# A minibinder for a bacterial acyltransferase

Target, a bacterial acyltransferase: MNDLTSQPLDRQTRTIPPNVQVGLNSVINHDERCFARFQSRVNPALLVGENCTLDYVHFALGEAARVEIGNYCYLTSVILLCEQEISIGNYVVLGWNTTIADTDFHPIAPAERIADAIACSPLGKGRLRPPVMRQPVIIEDDVWVGPNVTILKGVRIGAGAWIEAGALVTRNIPPCSRVMGNPAQVIGEVEA

Starting binder, 87 residues: MKEYPKRRIEIEVLEEGDDYVIVEAKMINPETEEILAEQRARVTRNPDGSLTLEIISESNPSNSEYALLRLAMFITAQAWRIFFFRR

A model of the two together, with the target as the first chain:
């Protein structure tokens, strides 16, 4: 986990992939690991709006994946595992060590798991991964997500929701809901 | 299910010093232009790299308990960008 007090990156010493678009006054503070698994060929594969602060976000995008982040978002030490689509609205806060994944990560069947492991290994260059279930994740405006949260494929988090630290979000969350737990349960409403 | 009302956040840097900034943030209803909450704060960069936020003034006509917390986060993020990542 990166220290939030780490020195800022020189804007010119580390390259961001050419299919990343970043709006005015947004900052992406990153090291070599943040884009190590960025394999998307979509253009733009990552679209970041204006006035965002992305601090050591790991962008693990598969070849056809696209991630969109709106305006005034604050993400710190977040992992985005995207094989299809992750959409984040405006004014969203994601706390440290939070993971959003639009995929099951690996196939369920044993033979496919073996093929997938080989394709992901150094010896697997050029091999296609077996199909894995994927469903877009959508985080609507003004959502506040605490640290150590995991958000799984196909989840839509409604506007204004508040996700407590440590939650495992496996189902859609209604707007203005406060949720907690593993699996996450609605425990109240958040006054907007 | 309650419909989520839209919000607009306006952020203005009022003053910049070597190790501090004064930032004002407002939460606005974009349909009526009503100010739902506002906060002005001084953010100081401490020698160890941490930030200290001191509220100069604030108001919360909406009485939302989360409105002021959200404004403080945006003020802190703006100061952090200025201190560490000015474009």
């Amino acid at each position: 986990m990166n220290d939030l007090t780490s020195q800022p990156l020189d804007r010119q010493t580390r390259t961001i992939p050419p299919n990343v678009q970043v709006g005015l006054n947004s900052v992406i503070n990153h090291d070599e690991r943040c884009f190590a698994r960025f394999q998307s060929r979509v253009n733009p594969a990552l679209l970041v709006g204006e006035n965002c602060t992305l601090d050591y976000v790991h962008f693990a995008l598969g070849e056809a994946a696209r991630v969109e982040i709106g305006n005034y978002c604050y993400l710190t030490s977040v992992i985005l595992l995207c094989e299809q689509e992750i959409s984040i609205g405006n004014y969203v806060v994601l706390g440290w060590n939070t993971t959003i994944a639009d995929t099951d990560f690996h196939p369920i069947a044993p033979a496919e798991r073996i093929a997938d492991a080989i394709a992901c290994s150094p010896l697997g260059k050029g091999r296609l991964r077996p199909p894995v279930m994927r469903q877009p994740v959508i985080i609507e405006d003004d959502v506040w997500v605490g640290p150590n949260v995991t958000i799984l494929k196909g989840v839509r988090i409604g506007a204004g929701a508040w996700i407590e630290a440590g939650a495992l979000v496996t189902r859609n969350i209604p707007p203005c809901s406060r949720v907690m737990g593993n699996p996450a349960q609605v425990i109240g409403e958040v006054e907007a | 299910m309650k419909e989520y009302p839209k919000r607009r956040i306006e952020i203005e840097v009022l003053e910049e010093g070597d190790d501090y900034v004064i930032v004002e943030a407002k939460m606005i209803n974009p349909e009526t232009e009503e100010i739902l909450a506002e906060q002005r704060a001084r953010v100081t960069r401490n020698p160890d790299g941490s930030l200290t936020l001191e509220i100069i003034s604030e108001s919360n006509p909406s009485n939302s308990e989360y409105a002021l917390l959200r404004l403080a986060m945006f003020i802190t993020a703006q100061a952090w960008r200025i201190f560490f990542f000015r474009r």

The site spans several strands and loops of the target. One side offers the aromatic residues Y72, Y74, Y91, W144 and W162, with acidic D142 and the C-terminal tail nearby. The other is more polar, with N29, N51, T53 and D55 near V27. The binder lays its helix across this surface, while its N-terminal loop reaches target G160 and C176.

All structures and outcomes here are computed rather than measured, so every effect on binding is a prediction.

## The helix and its neighbouring loops

Q: What does R7K+L69F do, with one swap in the N-terminal loop and one in the helix?

A: Predicted binding is about the same, so the starting design remains the running best. Lysine keeps arginine's hydrogen bond to the backbone of target A192. F69 touches target W162 as well as W144, but binder R70 loses its hydrogen bond to the backbone of target D142. The gain and loss may offset each other.

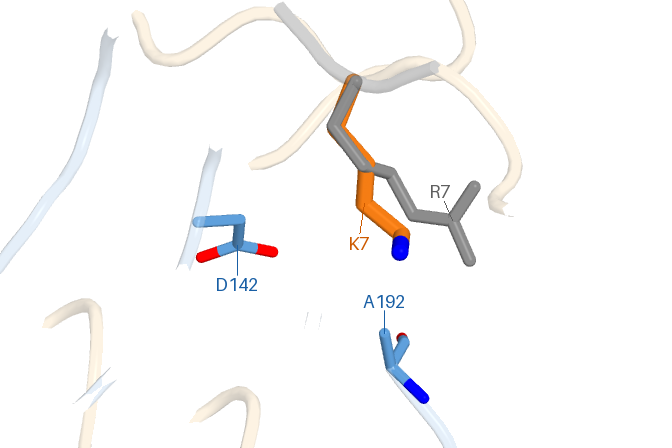
R7K near target D142 and A192, with the old side chain gray, the new one orange and target residues blue. These views use one predicted model apiece and draw its polar contacts as dashes; some don't hold up in repeat predictions, and the text doesn't count them.

Q: How does F84V+F85L fare at the end of the helix?

A: The modelled interface holds level, and neither swap is kept. V84 reaches target V27, where F84 has no steady contact. L85 keeps V27 but gives up target N29. Elsewhere, binder I9 loses its backbone hydrogen bond to target Y91, and binder F74 leaves target Y72. Smaller hydrophobic side chains seem acceptable at this end.

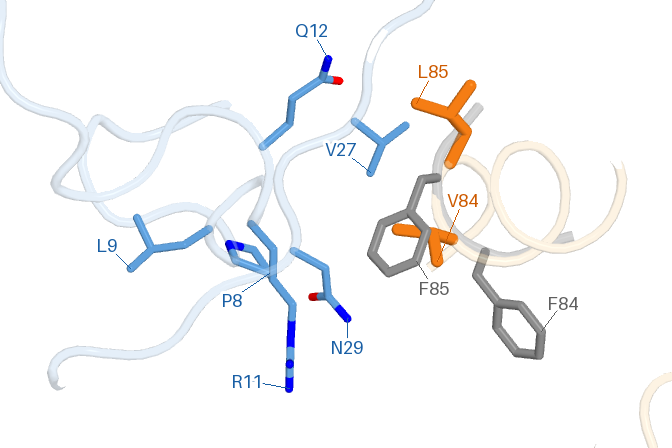
F84V+F85L with target residues including V27 and N29.

Q: What about N29R+L53M+F84Y, in a binder loop, a strand and the helix?

A: This variant is expected to make little difference and is set aside. None of these positions touches the target steadily before or after, which fits the result. Binder M1 slips off target P175 at no apparent cost.

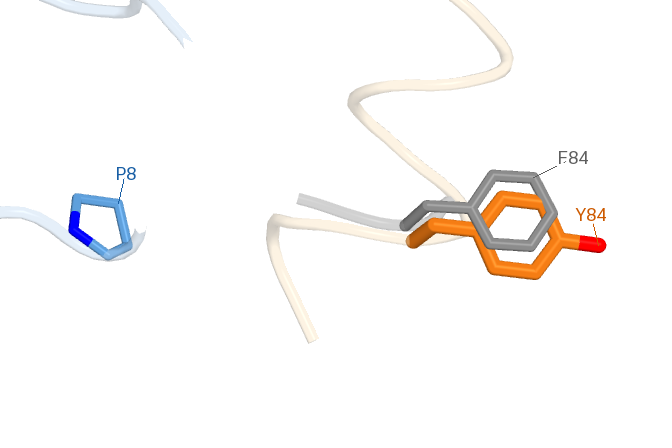
F84Y near target P8.

## The helix facing Y74 and the N-terminal loop

Q: What happens with L51F+T76F+W80K, one swap in a strand and two in the helix?

A: The modelled interface improves, and this variant becomes the running best. W80 merely rests against target T53 and D55, whereas K80 forms a salt bridge with D55 and a hydrogen bond to target Y74. F76 also packs against that tyrosine, which T76 does not reach. Binder position 51 stays out of contact.

Binder F74 gains target V93, and F84 gains target V27 and N29, while contacts from binder M1, I9 and L69 are lost. Pairing a charge and adding an aromatic neighbour are both plausible benefits, but no single swap can take the credit.

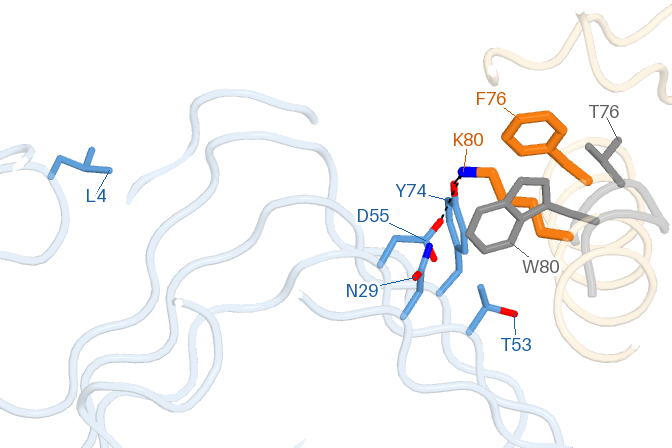
T76F+W80K with target residues including T53, D55 and Y74.

Q: How does Y4L+R70M+F84L, spanning the N-terminal loop and the helix, compare?

A: Predicted binding is far weaker, and the swaps are dropped. The variant has no reliable placement on the target. In the running best, Y4 lies against target D142, A159, G160 and C176. R70 packs against target W144 and hydrogen-bonds to the D142 backbone, and F84 covers V27 and N29. Methionine cannot supply arginine's hydrogen bond, and leucine lacks an aromatic ring, but the blame cannot be divided.

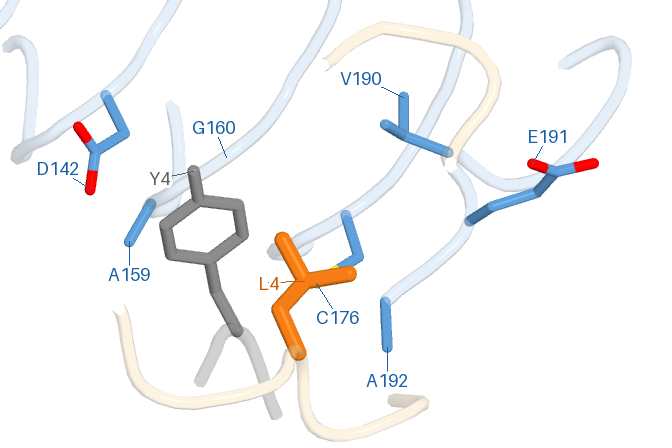
Y4L near target D142, A159, G160 and C176, with the variant overlaid on the earlier pose.

Q: What does M1G do at the binder's N-terminus?

A: It is expected to help, and G1 joins the running best. Neither methionine nor glycine holds a steady target contact here, so the contacts leave the gain unexplained.

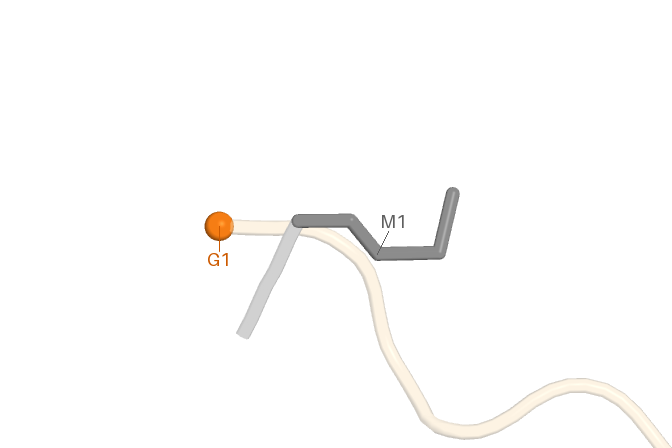
M1G, with the old binder overlaid on the new pose and no target residue close enough to draw.

## Along the helix

Q: What is the effect of Y66L near the start of the helix?

A: Predicted binding is weaker, so tyrosine stays. Y66 packs against target W162 and V190 and hydrogen-bonds to target R178. Leucine retains only W162. The position probably needs tyrosine's reach and its hydroxyl, since hydrophobicity alone does not replace them.

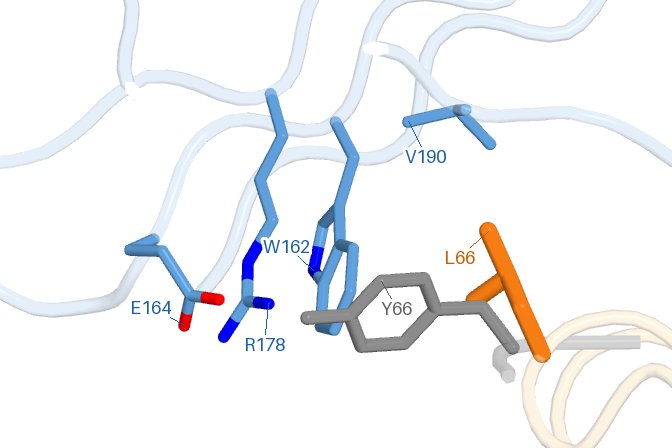
Y66L with target W162, E164, R178 and V190.

Q: And F84D, toward the other end?

A: The modelled interface deteriorates sharply, and the swap is discarded. Phenylalanine covers target V27 and N29. Aspartate hydrogen-bonds to N29 but abandons V27 and puts a negative charge near target D55, so repulsion is a likely cause. Binder K80 also loses its hydrogen bond to target Y74, and binder A77 its backbone bond to target T53. New contacts from binder R81 to target N25 do not appear to compensate.

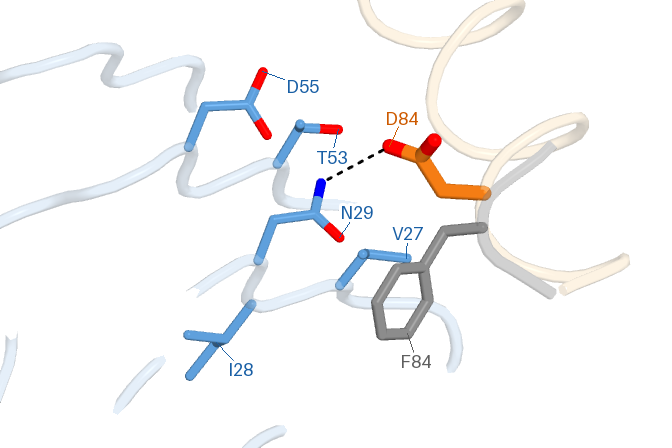
F84D with target V27, I28, N29, T53 and D55.

Q: What comes of F51L+F76T+K80W, which restores the starting residues at these positions?

A: This reversal is expected to hurt greatly, and the running best stands. T76 no longer reaches target Y74. W80 touches target T53 but offers neither the salt bridge to D55 nor the hydrogen bond to Y74. Binder position 51 remains out of contact. The result supports the earlier trio as a group without separating its members.

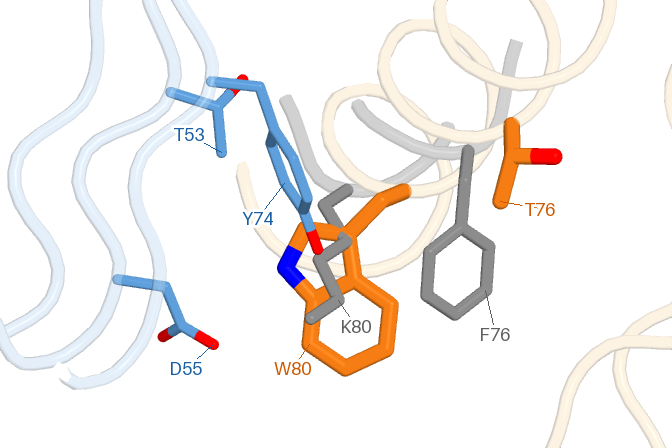
F76T+K80W with target T53, D55 and Y74.

## Binder Y4 and the target's polar patch

Q: How does Y4S+K80Q fare, in the N-terminal loop and the helix?

A: Predicted binding is much weaker, and neither swap is carried forward. No dependable pose emerges. Serine is probably too small to cover the target surface from D142 to C176 as Y4 does, and neutral glutamine cannot form K80's salt bridge with target D55. Either loss, or both, could be responsible.

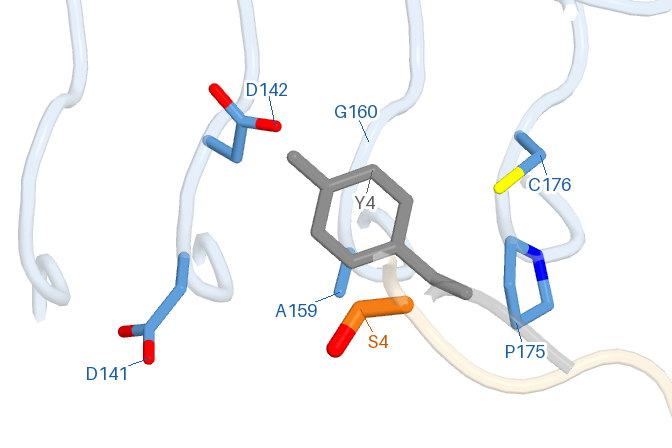
Y4S with target residues including D142, A159, G160 and C176.

Q: What does the helix swap R81V do by itself?

A: It is expected to hurt badly, so arginine stays. R81 lies along target V27, N51 and T53, hydrogen-bonding to the N51 backbone and to T53. With valine, the binder finds no convincing position. A short, branched side chain has neither arginine's reach nor its hydrogen-bond donors, and it also suits a helix less well.

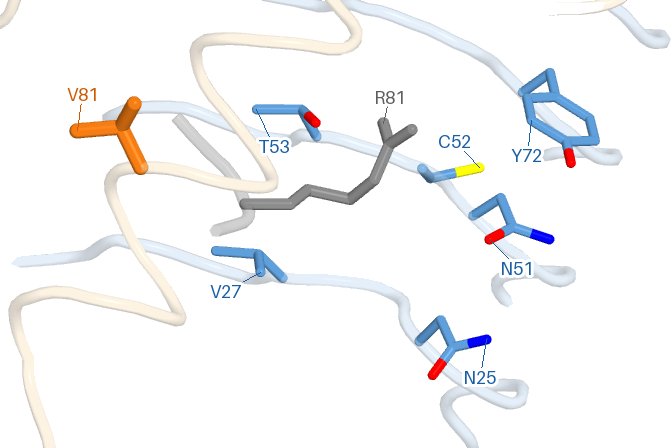
R81V near target V27, N51 and T53, with the variant overlaid on the earlier pose.

Q: What about the neighbouring helix swaps K80H+R81K?

A: The modelled interface deteriorates, and the pair is left behind. H80 keeps the hydrogen bond to target Y74 and touches D55, but the salt bridge is gone, as fits a mostly neutral histidine. K81 still touches target V27, but bonds to the N25 backbone instead of N51 and T53. Binder A77 also loses its bond to T53. Chemically similar residues seem unable to reproduce this network, though the two effects are not separated.

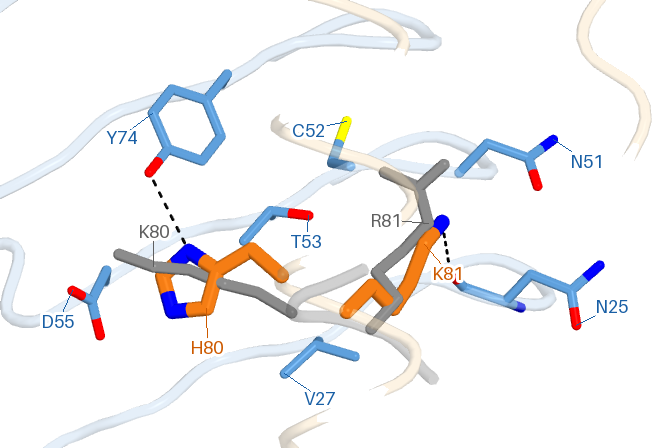
K80H+R81K with target residues including N25, N51, T53, D55 and Y74.

## Around W144, W162 and the target's tail

Q: What follows from L36F+N63D+L69R, in a strand, a loop and the helix?

A: Predicted binding is weaker, and the running best is unchanged. Binder position 36 stays clear of the target, position 63 only grazes target E191, and R69 rests on target W162 as leucine does. The contacts offer no clear explanation, although D63 does bring a negative charge near acidic E191.

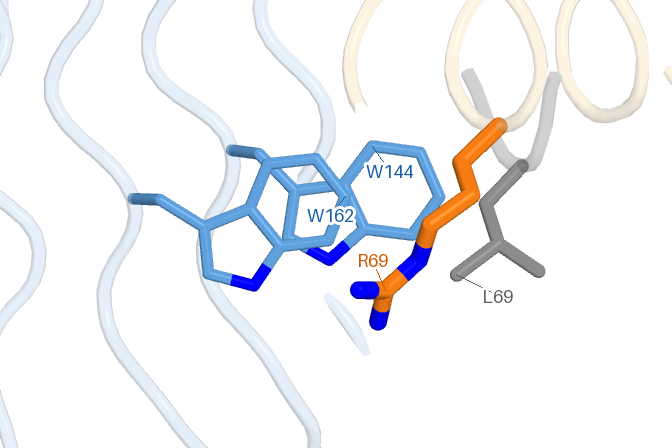
L69R with target W144 and W162.

Q: How do the helix swaps L69Q+F84Y compare?

A: Predicted binding barely changes, so they are not kept. Q69 still packs against target W162, suggesting that this position tolerates some polarity. Y84 keeps target V27 and N29 and adds hydrogen bonds to N29 and D55, while binder Y66 loses its bond to target R178. Extra hydrogen bonds need not bring a net gain, partly because polar groups must give up water to form them.

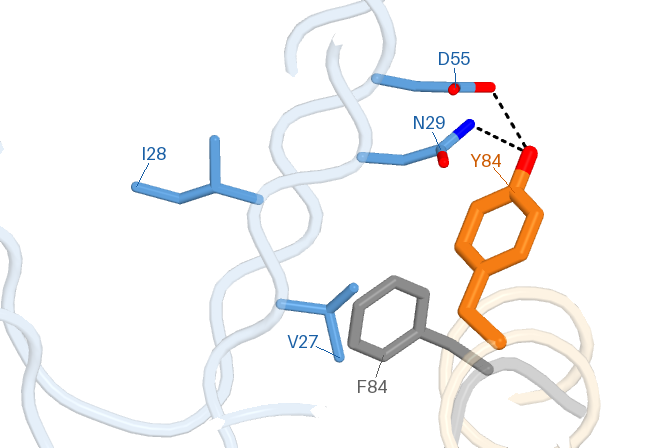
F84Y with target V27, I28, N29 and D55.

Q: What does P5I+I75S do, in the N-terminal loop and the helix?

A: The modelled interface improves, and both swaps enter the running best. P5 touches target A192, but I5 has no steady contact, and position 75 has none before or after. The contacts do not account for the gain. An effect on the binder's own shape is possible.

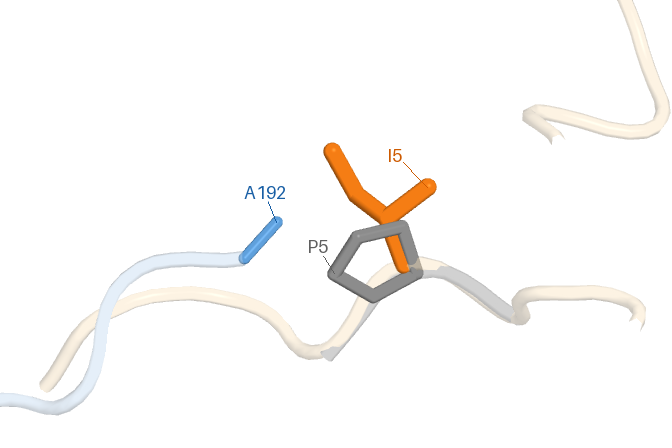
P5I near target A192.

Q: What is the effect of M73H in the middle of the helix?

A: It is expected to hurt a great deal, and methionine remains. M73 fits among target Y74, V93 and W144. Histidine keeps the aromatic neighbours but loses V93, as does binder F74. Binder R70 leaves target W162, and S62 loses its bond to the target A192 backbone. A rigid, polar ring probably suits this hydrophobic patch less well than flexible methionine.

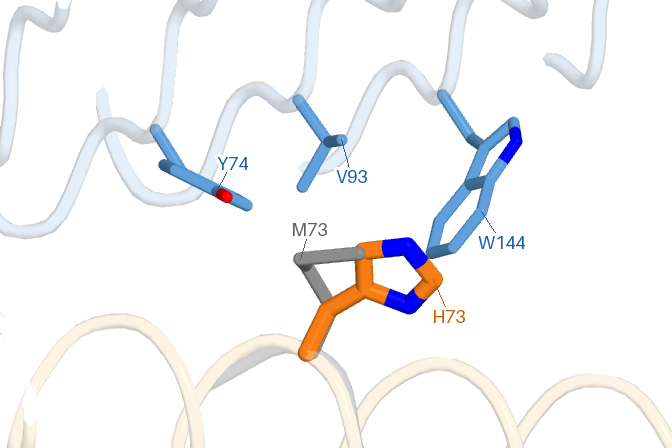
M73H with target Y74, V93 and W144.

Q: How does S64N+Y66L fare where a loop meets the helix?

A: Predicted binding is far weaker, and both swaps are dropped. The variant has no trustworthy pose. In the running best, S64 hydrogen-bonds to the backbone of target E191 and A192, while Y66 engages target W162, R178 and V190. Y66L alone carries a smaller penalty in an earlier background, so the larger asparagine may add to the damage by fitting poorly against the tail.

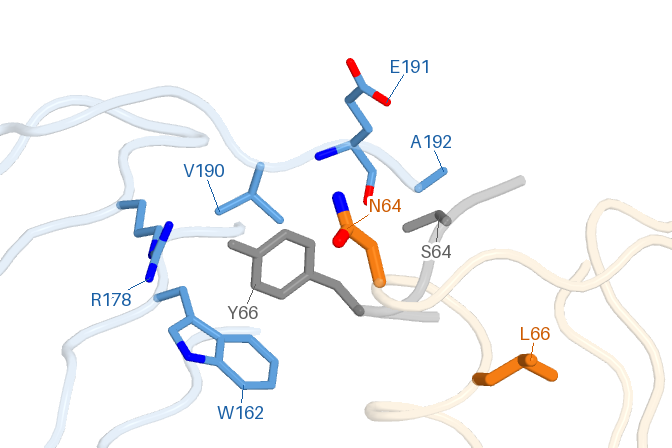
S64N+Y66L near target W162, R178, V190, E191 and A192, with the variant overlaid on the earlier pose.

## The whole interface

The best design overall carries M1G+P5I+L51F+I75S+T76F+W80K. Its interface is modelled with confidence, and its predicted binding is far stronger than the starting design's.

Final binder: GKEYIKRRIEIEVLEEGDDYVIVEAKMINPETEEILAEQRARVTRNPDGSFTLEIISESNPSNSEYALLRLAMFSFAQAKRIFFFRR

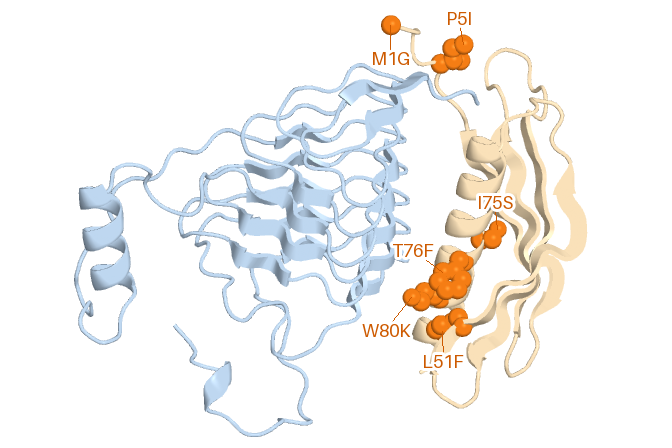
The final complex, with the target pale blue, the binder pale orange and side chains that differ from the start as orange spheres.

The predictions favor a helix with three well-matched residues, each supported by a single swap. Binder 66 wants tyrosine to span target W162, V190 and R178. Binder 73 wants a flexible hydrophobic side chain among target Y74, V93 and W144. Binder 81 wants arginine's reach and hydrogen bonds to target N51 and T53.

Grouped swaps also favor lysine at binder 80 for target D55, with phenylalanine at 76 against target Y74. Less directly, they support keeping binder Y4 against target G160 and C176, R70 beside target D142 and W144, and a small S64 at the target's tail. Binder 69 and 85 appear more forgiving, and 84 accepts phenylalanine, tyrosine or valine in the combinations tried. G1, I5 and S75 accompany predicted gains without steady contacts of their own.

The predictions argue against a negative charge at binder 84 near target D55, histidine at 73, shorter side chains at 66 and 81, and combinations that give up the salt bridge at 80.